Student: What are we starting from?

The target is a KNR4 cell wall assembly/cell proliferation coordinating protein from Oscillatoriophycideae: MIEKWQDLLAELEVFENDEGSEIWNEEKLQAFEFETGITLPADYKTFCQVFGTGLFGEYMRIYCPNLEMSNLLLNSIKDEINKFPDPRHEKILKVTSLKKLLDSALIFGDSPSEDVVFWDLRTYDKVDKNYDIYIANSDCFNGEVHKIGRDFYEFVRDFCLGMKSYEVLPDSMRPSPQELILTFSPFNSQVNFMDDEC

The binder is an 88-residue minibinder: MNKEEVIEKILEKSTFIPAEREREVLKAKLEKVSSEFARDLLRVVKKFNEKNSGASPYSRPVIDFRFAIFRLARLGSLEFLDKVDERI

Structure prediction before any mutation:
């Protein structure tokens, strides 16, 4: 398990920065699971230990666990949906489905164009130790959401770094090939240049 | 300049955005903001480019600003823009 993640990291060009990285050890991951009651996917826990928080290519930031950030983003998306209720039948169904999905979501990544990736926490399976993974745009009022898989390792290798996005996303949501390069840029999410927290 | 001209200047100056498709997404968000916000954002983008001239696209300030500009454009908040300006 850890070997495939170490092998993947060895295939990437890594761009270190001065502030260090955000790596979580097993004890910190276990504390999160205990305090929140959330079971994290097994491969995601290994990712947090080997890679930590960072940007894959020029496309997807993936974070170590941050329930507060996830809740803030989810509430923001729900608030935008509620500002502009549309009674048209096709939009009502999509918006209702997205709101229900967001009630059970844990966001673990985002893109520059404000797509968010998240797990549906209702879908845990003890055999594969994964959840369904979805992507939606946080500025989306039409309820558009796409299931992109379950396996977290394949999500990173094939979706974030490969061409899986071209199989599962509509043209309007596909990253450019320039964004799907084999790089990893670690960062510490607790050091935020765009947030006024001390 | 009118708002459309300001937006085109913002897009032109946003060289830290590598994909034309992302520029189109940014443009769509900016069409909804106030003219005052758009003019202030242009000033901030120029300041960012000046202070980060020659910086790696993988450096933390460049990555952060690349992500932040979309959130700024979505929110259209002068208060948030001022906070970002202070951090550049």
């Amino acid at each position: 398990m850890i070997e495939k993640w170490q092998d993947l990291l060895a295939e990437l060009e890594v761009f270190e920065n001065d502030e260090g990285s955000e790596i979580w050890n097993e004890e910190k991951l276990q504390a999160f699971e205990f305090e929140t009651g959330i079971t994290l996917p097994a491969d995601y826990k290994t990712f947090c230990q080997v890679f930590g928080t960072g940007l894959f290519g020029e496309y997807m930031r993936i974070y170590c666990p941050n329930l507060e950030m996830s809740n803030l983003l989810l509430n923001s998306i729900k608030d935008e949906i509620n500002k502009f209720p549309d009674p048209r039948h096709e939009k009502i169904l999509k918006v209702t489905s997205l709101k229900k999905l967001l009630d059970s979501a844990l966001i673990f990544g985002d893109s520059p164009s404000e797509d968010v990736v998240f797990w549906d926490l209702r879908t845990y399976d003890k055999v594969d130790k994964n959840y369904d993974i979805y992507i939606a745009n946080s500025d989306c009022f039409n309820g558009e959401v796409h299931k992109i898989g379950r396996d977290f390792y394949e999500f990173v290798r094939d979706f974030c770094l490969g061409m899986k996005s071209y199989e599962v996303l509509p043209d309007s949501m596909r990253p450019s090939p320039q964004e799907l390069i084999l790089t990893f840029s670690p960062f510490n999410s607790q050091v935020n240049f765009m947030d006024d927290e001390c | 300049m009118n708002k459309e001209e300001v937006i085109e200047k913002i897009l032109e100056k946003s060289t830290f955005i590598p994909a034309e498709r992302e520029r189109e997404v940014l443009k769509a968000k900016l069409e909804k903001v106030s003219s005052e916000f758009a003019r202030d954002l242009l000033r901030v983008v120029k300041k960012f480019n000046e202070k980060n001239s020659g910086a790696s696209p993988y450096s933390r300030p460049v990555i952060d600003f690349r992500f932040a500009i979309f959130r700024l454009a979505r929110l259209g908040s002068l208060e948030f823009l001022d906070k970002v300006d202070e951090r550049i």

How does it sit?

Tutor: Mainly on target loops. Binder helix 4 lays F67 and F70 around target P112, while K29 in helix 2 and R74 in helix 4 form salt bridges with target E114. Helix 5 meets the target's tail. All structures and binding effects here are model predictions, so experiments might disagree.

Student: If I try Y to H at position 58, what should I anticipate?

Tutor: A predicted improvement, making this mutant our template, the design we compare against. The binder's loop histidine still touches target F15 and hydrogen-bonds to target E58, though contact with target I181 goes. Perhaps the smaller polar ring fits more comfortably.

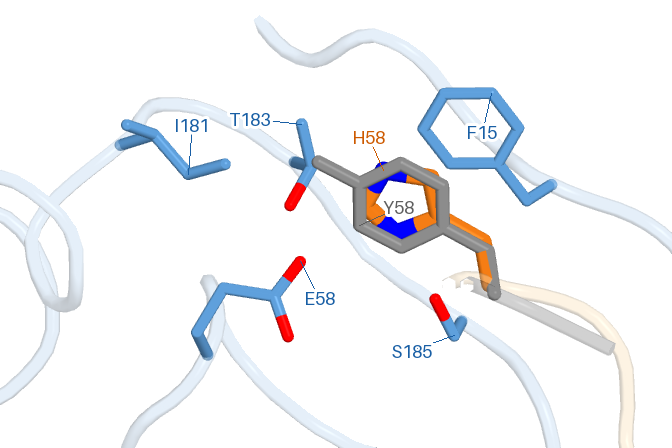
Y to H at position 58 near target F15 and E58, with the old side chain gray, the new orange and target residues blue. Throughout, dashed lines are the polar contacts of just the one model drawn; some don't hold up in repeat predictions, and the text doesn't count them.

Student: What happens to binding with V to Q at position 25, K to Y at 29 and F to L at 67?

Tutor: It likely falls sharply, and no reliable bound arrangement emerges. Binder K29 had paired with target E114 and D139, and F67 had nestled among target L55, R61 and residues 110 to 112. Losing the charge or the ring could matter, but the changes aren't separated.

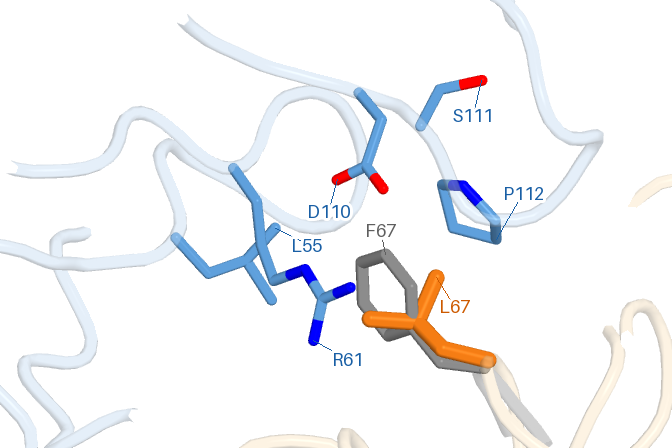
F to L at position 67, with target L55, R61 and P112.

Student: What's the effect, of R to Y at position 21, E to Y at 22 and H back to Y at 58?

Tutor: Negative, strongly so in the prediction, with no trustworthy placement. Binder R21 in helix 2 had bonded to target R174's backbone and paired with target E179. Tyrosine removes that charge, which may outweigh relieving the repulsion between binder E22 and target E179.

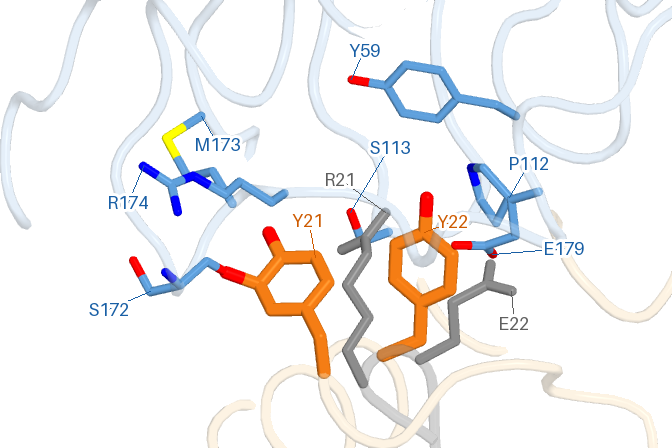
R to Y at position 21 and E to Y at 22, with target R174 and E179.

Student: For tighter binding, is V to I at position 25 with K to R at 32 worth synthesizing?

Tutor: Likely yes: it is predicted to bind better and becomes the template. Both sit in helix 2. Isoleucine rests against target S113, which valine only grazed, and arginine forms a salt bridge with target D139 where lysine had no lasting partner. Extra reach plausibly helps either.

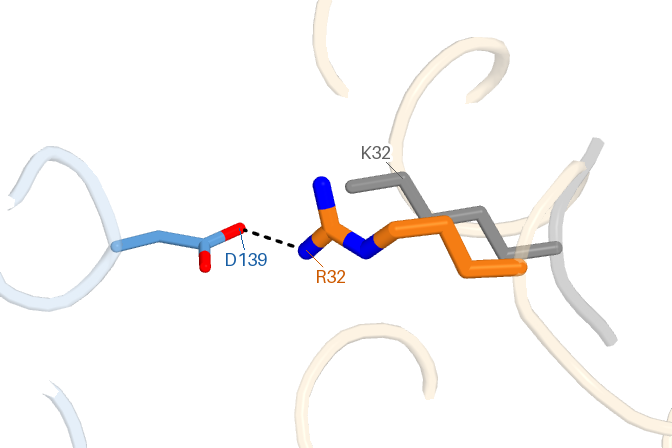
K to R at position 32, with target D139.

Student: What would you expect from R to N at position 74 and R to L at 87?

Tutor: A large predicted decline. Binder R74 had bridged target E80 and E114 and hydrogen-bonded to target S76; asparagine retains only E114, as a neutral partner. In helix 5, leucine trades a salt bridge with target D196 for packing against target M194 and E197. Both remove positive charge facing acids.

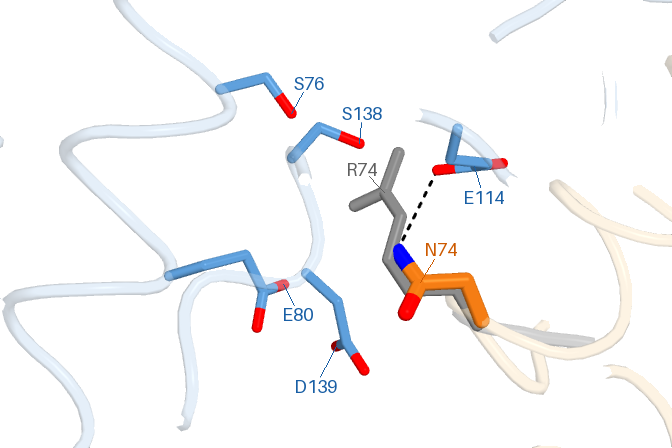
R to N at position 74, with target S76, E80 and E114.

Student: How does binding respond to R to Q at position 74 alone?

Tutor: It likely drops steeply. Of arginine's partners, glutamine touches only target D139. This isolates position 74, and suggests the acidic patch needs a long, charged side chain rather than just a hydrogen-bond donor.

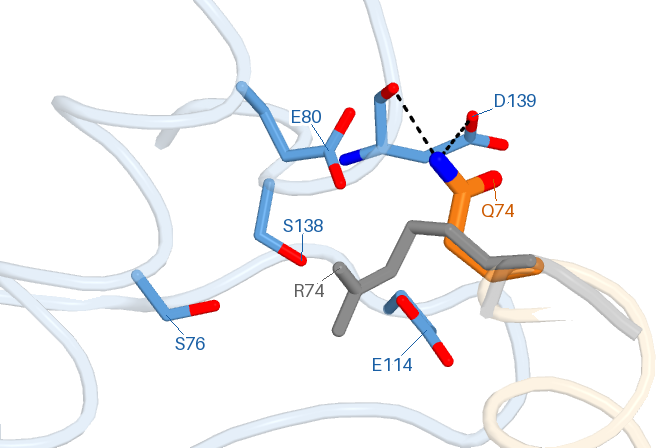
R to Q at position 74, with target E80, E114 and D139.

Student: What about K to R at position 29, D to N at 64 and R to F at 87?

Tutor: Negative, as modelled. Binder R29 keeps lysine's salt bridges and adds hydrogen bonds to target N137 and the S113 backbone. However, binder N64 leaves target F193 for N192, and F87 settles against target F193, giving up the D196 salt bridge. Those shifts may cancel any gain.

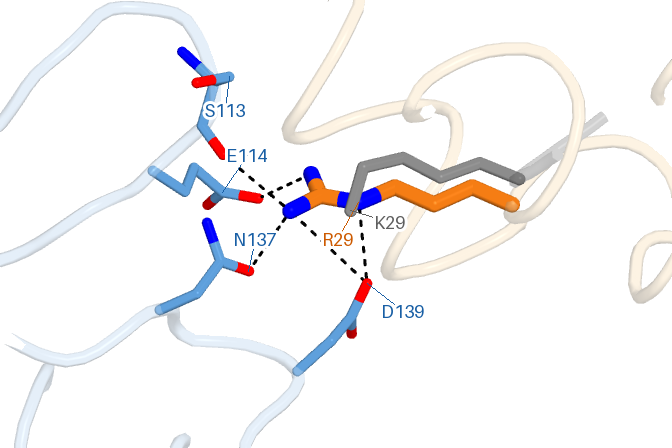
K to R at position 29, with target S113, E114, N137 and D139.

Student: Is R to K at position 21 with K to P at 29 worth making?

Tutor: No, it probably binds much worse. Binder K21 turns to target D171, abandoning R174 and E179. Proline loses the salt bridges to target E114 and D139 and may also distort helix 2. Either change could be responsible.

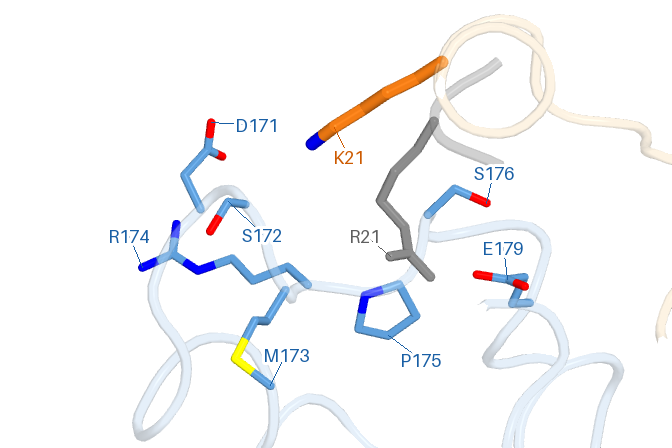
R to K at position 21, with target D171, R174 and E179.

Student: Suppose I try K to R at position 29, H to Q at 58 and F to M at 70?

Tutor: Expect a decline. Binder R29 and Q58 preserve their predecessors' contacts, but M70 loses the phenylalanine's contact with target P112. Binder R21 also slips from target R174 and E179 to other partners. A flat ring may suit that proline better.

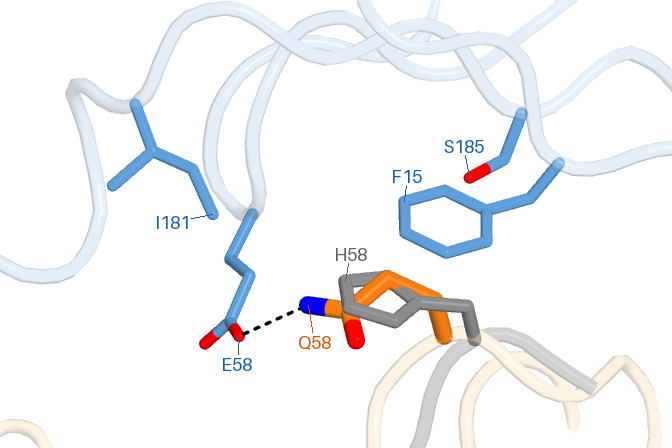
H to Q at position 58, with target F15 and E58.

Student: Where does binding go with R to Y at position 60, R to V at 66 and F to Y at 67?

Tutor: Likely down. All are in helix 4. Binder Y60 swaps a salt bridge with target E19 for broad loop contacts, and Y67 gains backbone hydrogen bonds to target R61 and D110 but leaves L55. Valine loses arginine's salt bridge and backbone bond with target E58. The added contacts apparently don't compensate.

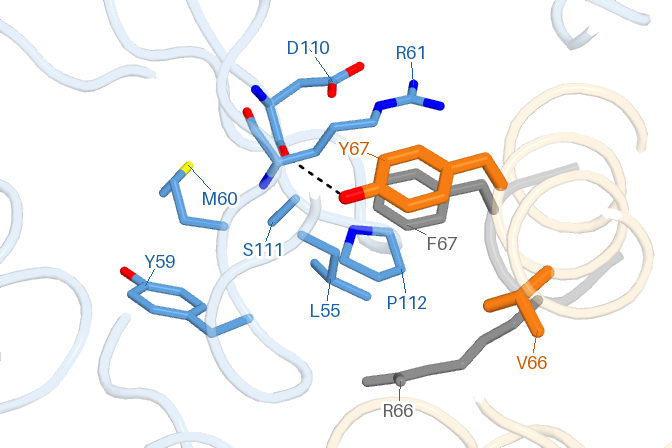
F to Y at position 67 and R to V at 66, with target L55, R61 and D110.

Student: What's the effect of I to V at position 25, P to F at 57 and H to R at 58?

Tutor: Negative, in the prediction. Binder V25 again only brushes target S113. In the loop, F57 touches target E58, where proline had no stable contact, and R58 replaces histidine's hydrogen bond to that acid with a salt bridge. These contacts don't clearly explain the decline.

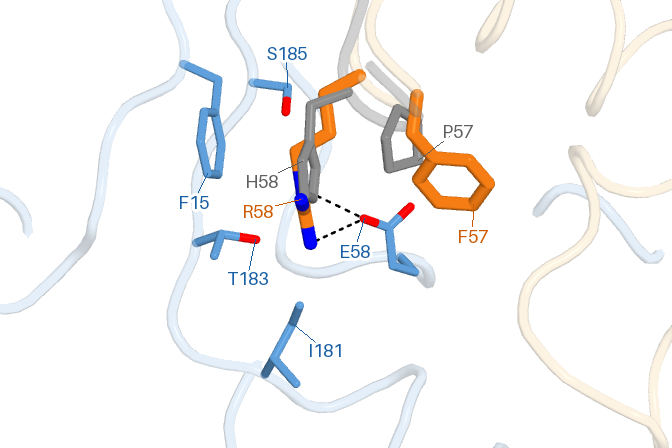
H to R at position 58 and P to F at 57, with target F15 and E58.

Student: Would you synthesize R to I at position 21, R to Y at 71 and R to K at 87?

Tutor: No, it probably binds far worse. Binder I21 loses the hold on target R174 and E179, Y71 shifts from target M194 to F193, and K87 loses the target D196 salt bridge despite keeping its charge. Arginine's reach and hydrogen bonding may matter too.

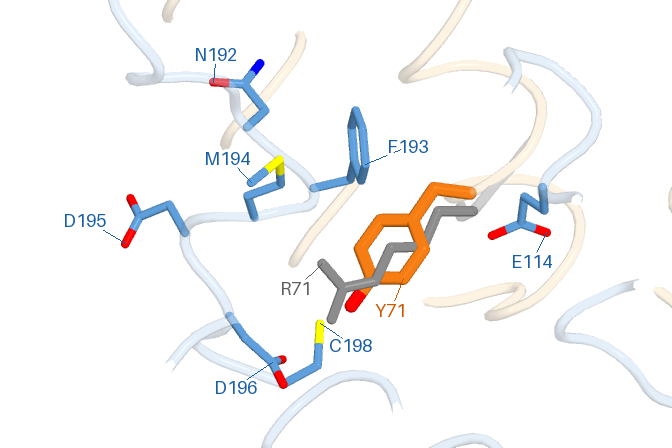
R to Y at position 71, with target F193 and M194.

Student: What do you anticipate from T to A at position 15, K to R at 29 and R to N at 60?

Tutor: A predicted improvement, and a new template. Binder loop position 15 has no persistent contact either way. Binder R29 keeps its salt bridges and bonds to target S113's backbone. Asparagine surrenders the target E19 salt bridge but hydrogen-bonds to target N17 and the backbones of N188 and V191. Since R29 also appeared in weaker mutants, N60 is a plausible contributor, though untested alone.

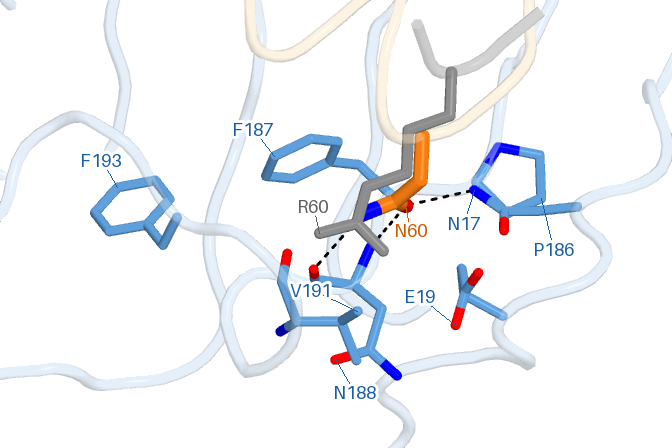
R to N at position 60, with target N17, E19, N188 and V191.

Student: What happens with F to I at position 65, A to L at 68 and R to Y at 87?

Tutor: Binding likely goes down. Binder positions 65 and 68 both leave target M194, with leucine meeting target F193 instead. Tyrosine touches target V191, losing arginine's bonds to target D196 and the F193 backbone. The target's tail seems to settle less favorably.

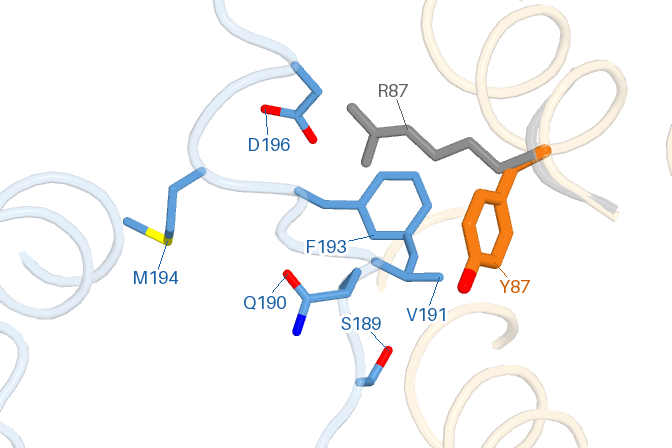
R to Y at position 87, with target V191, F193 and D196.

Student: And R to Y at position 71 alone?

Tutor: Negative, as computed. In this template, binder R71 in helix 4 forms salt bridges with target E114 and D195. Tyrosine touches target E114 and M194 but offers no charge, which probably explains the loss.

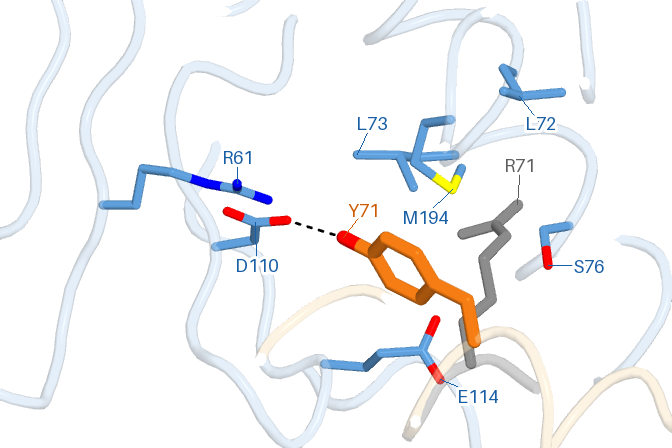
R to Y at position 71, with target E114 and M194.

Student: Which design comes out best?

Tutor: The last template, predicted to bind far better than the start and with a confidently modelled interface. It carries A15, I25, R29, R32, H58 and N60.

Its sequence is: MNKEEVIEKILEKSAFIPAEREREILKARLERVSSEFARDLLRVVKKFNEKNSGASPHSNPVIDFRFAIFRLARLGSLEFLDKVDERI

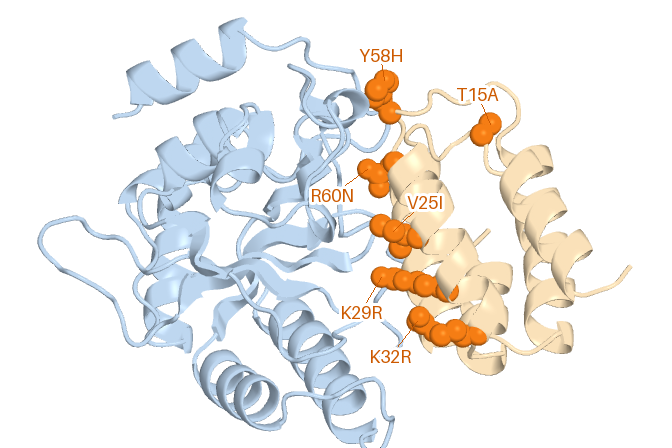
The final complex, with the target pale blue, the binder pale orange and changed side chains as orange spheres.

Student: So what does this target want?

Tutor: The predictions favor positive charge facing its acids. The clearest cases are binder R74, against target E80 and E114, and R71, against target E114 and D195. Evidence from combined changes also supports binder arginines at 21, 32, 66 and 87, and arginine or lysine at 29.

Between those charges, they favor binder F67 and F70 around target P112, isoleucine at 25 against target S113, and F65 and A68 against target M194. Near target F15 and N17, compact polar residues fare well: histidine at 58 and, less certainly, asparagine at 60.

Avoid neutralizing the salt-bridging arginines, putting proline in helix 2, or assuming that extra aromatic contacts will repay a lost charge pair.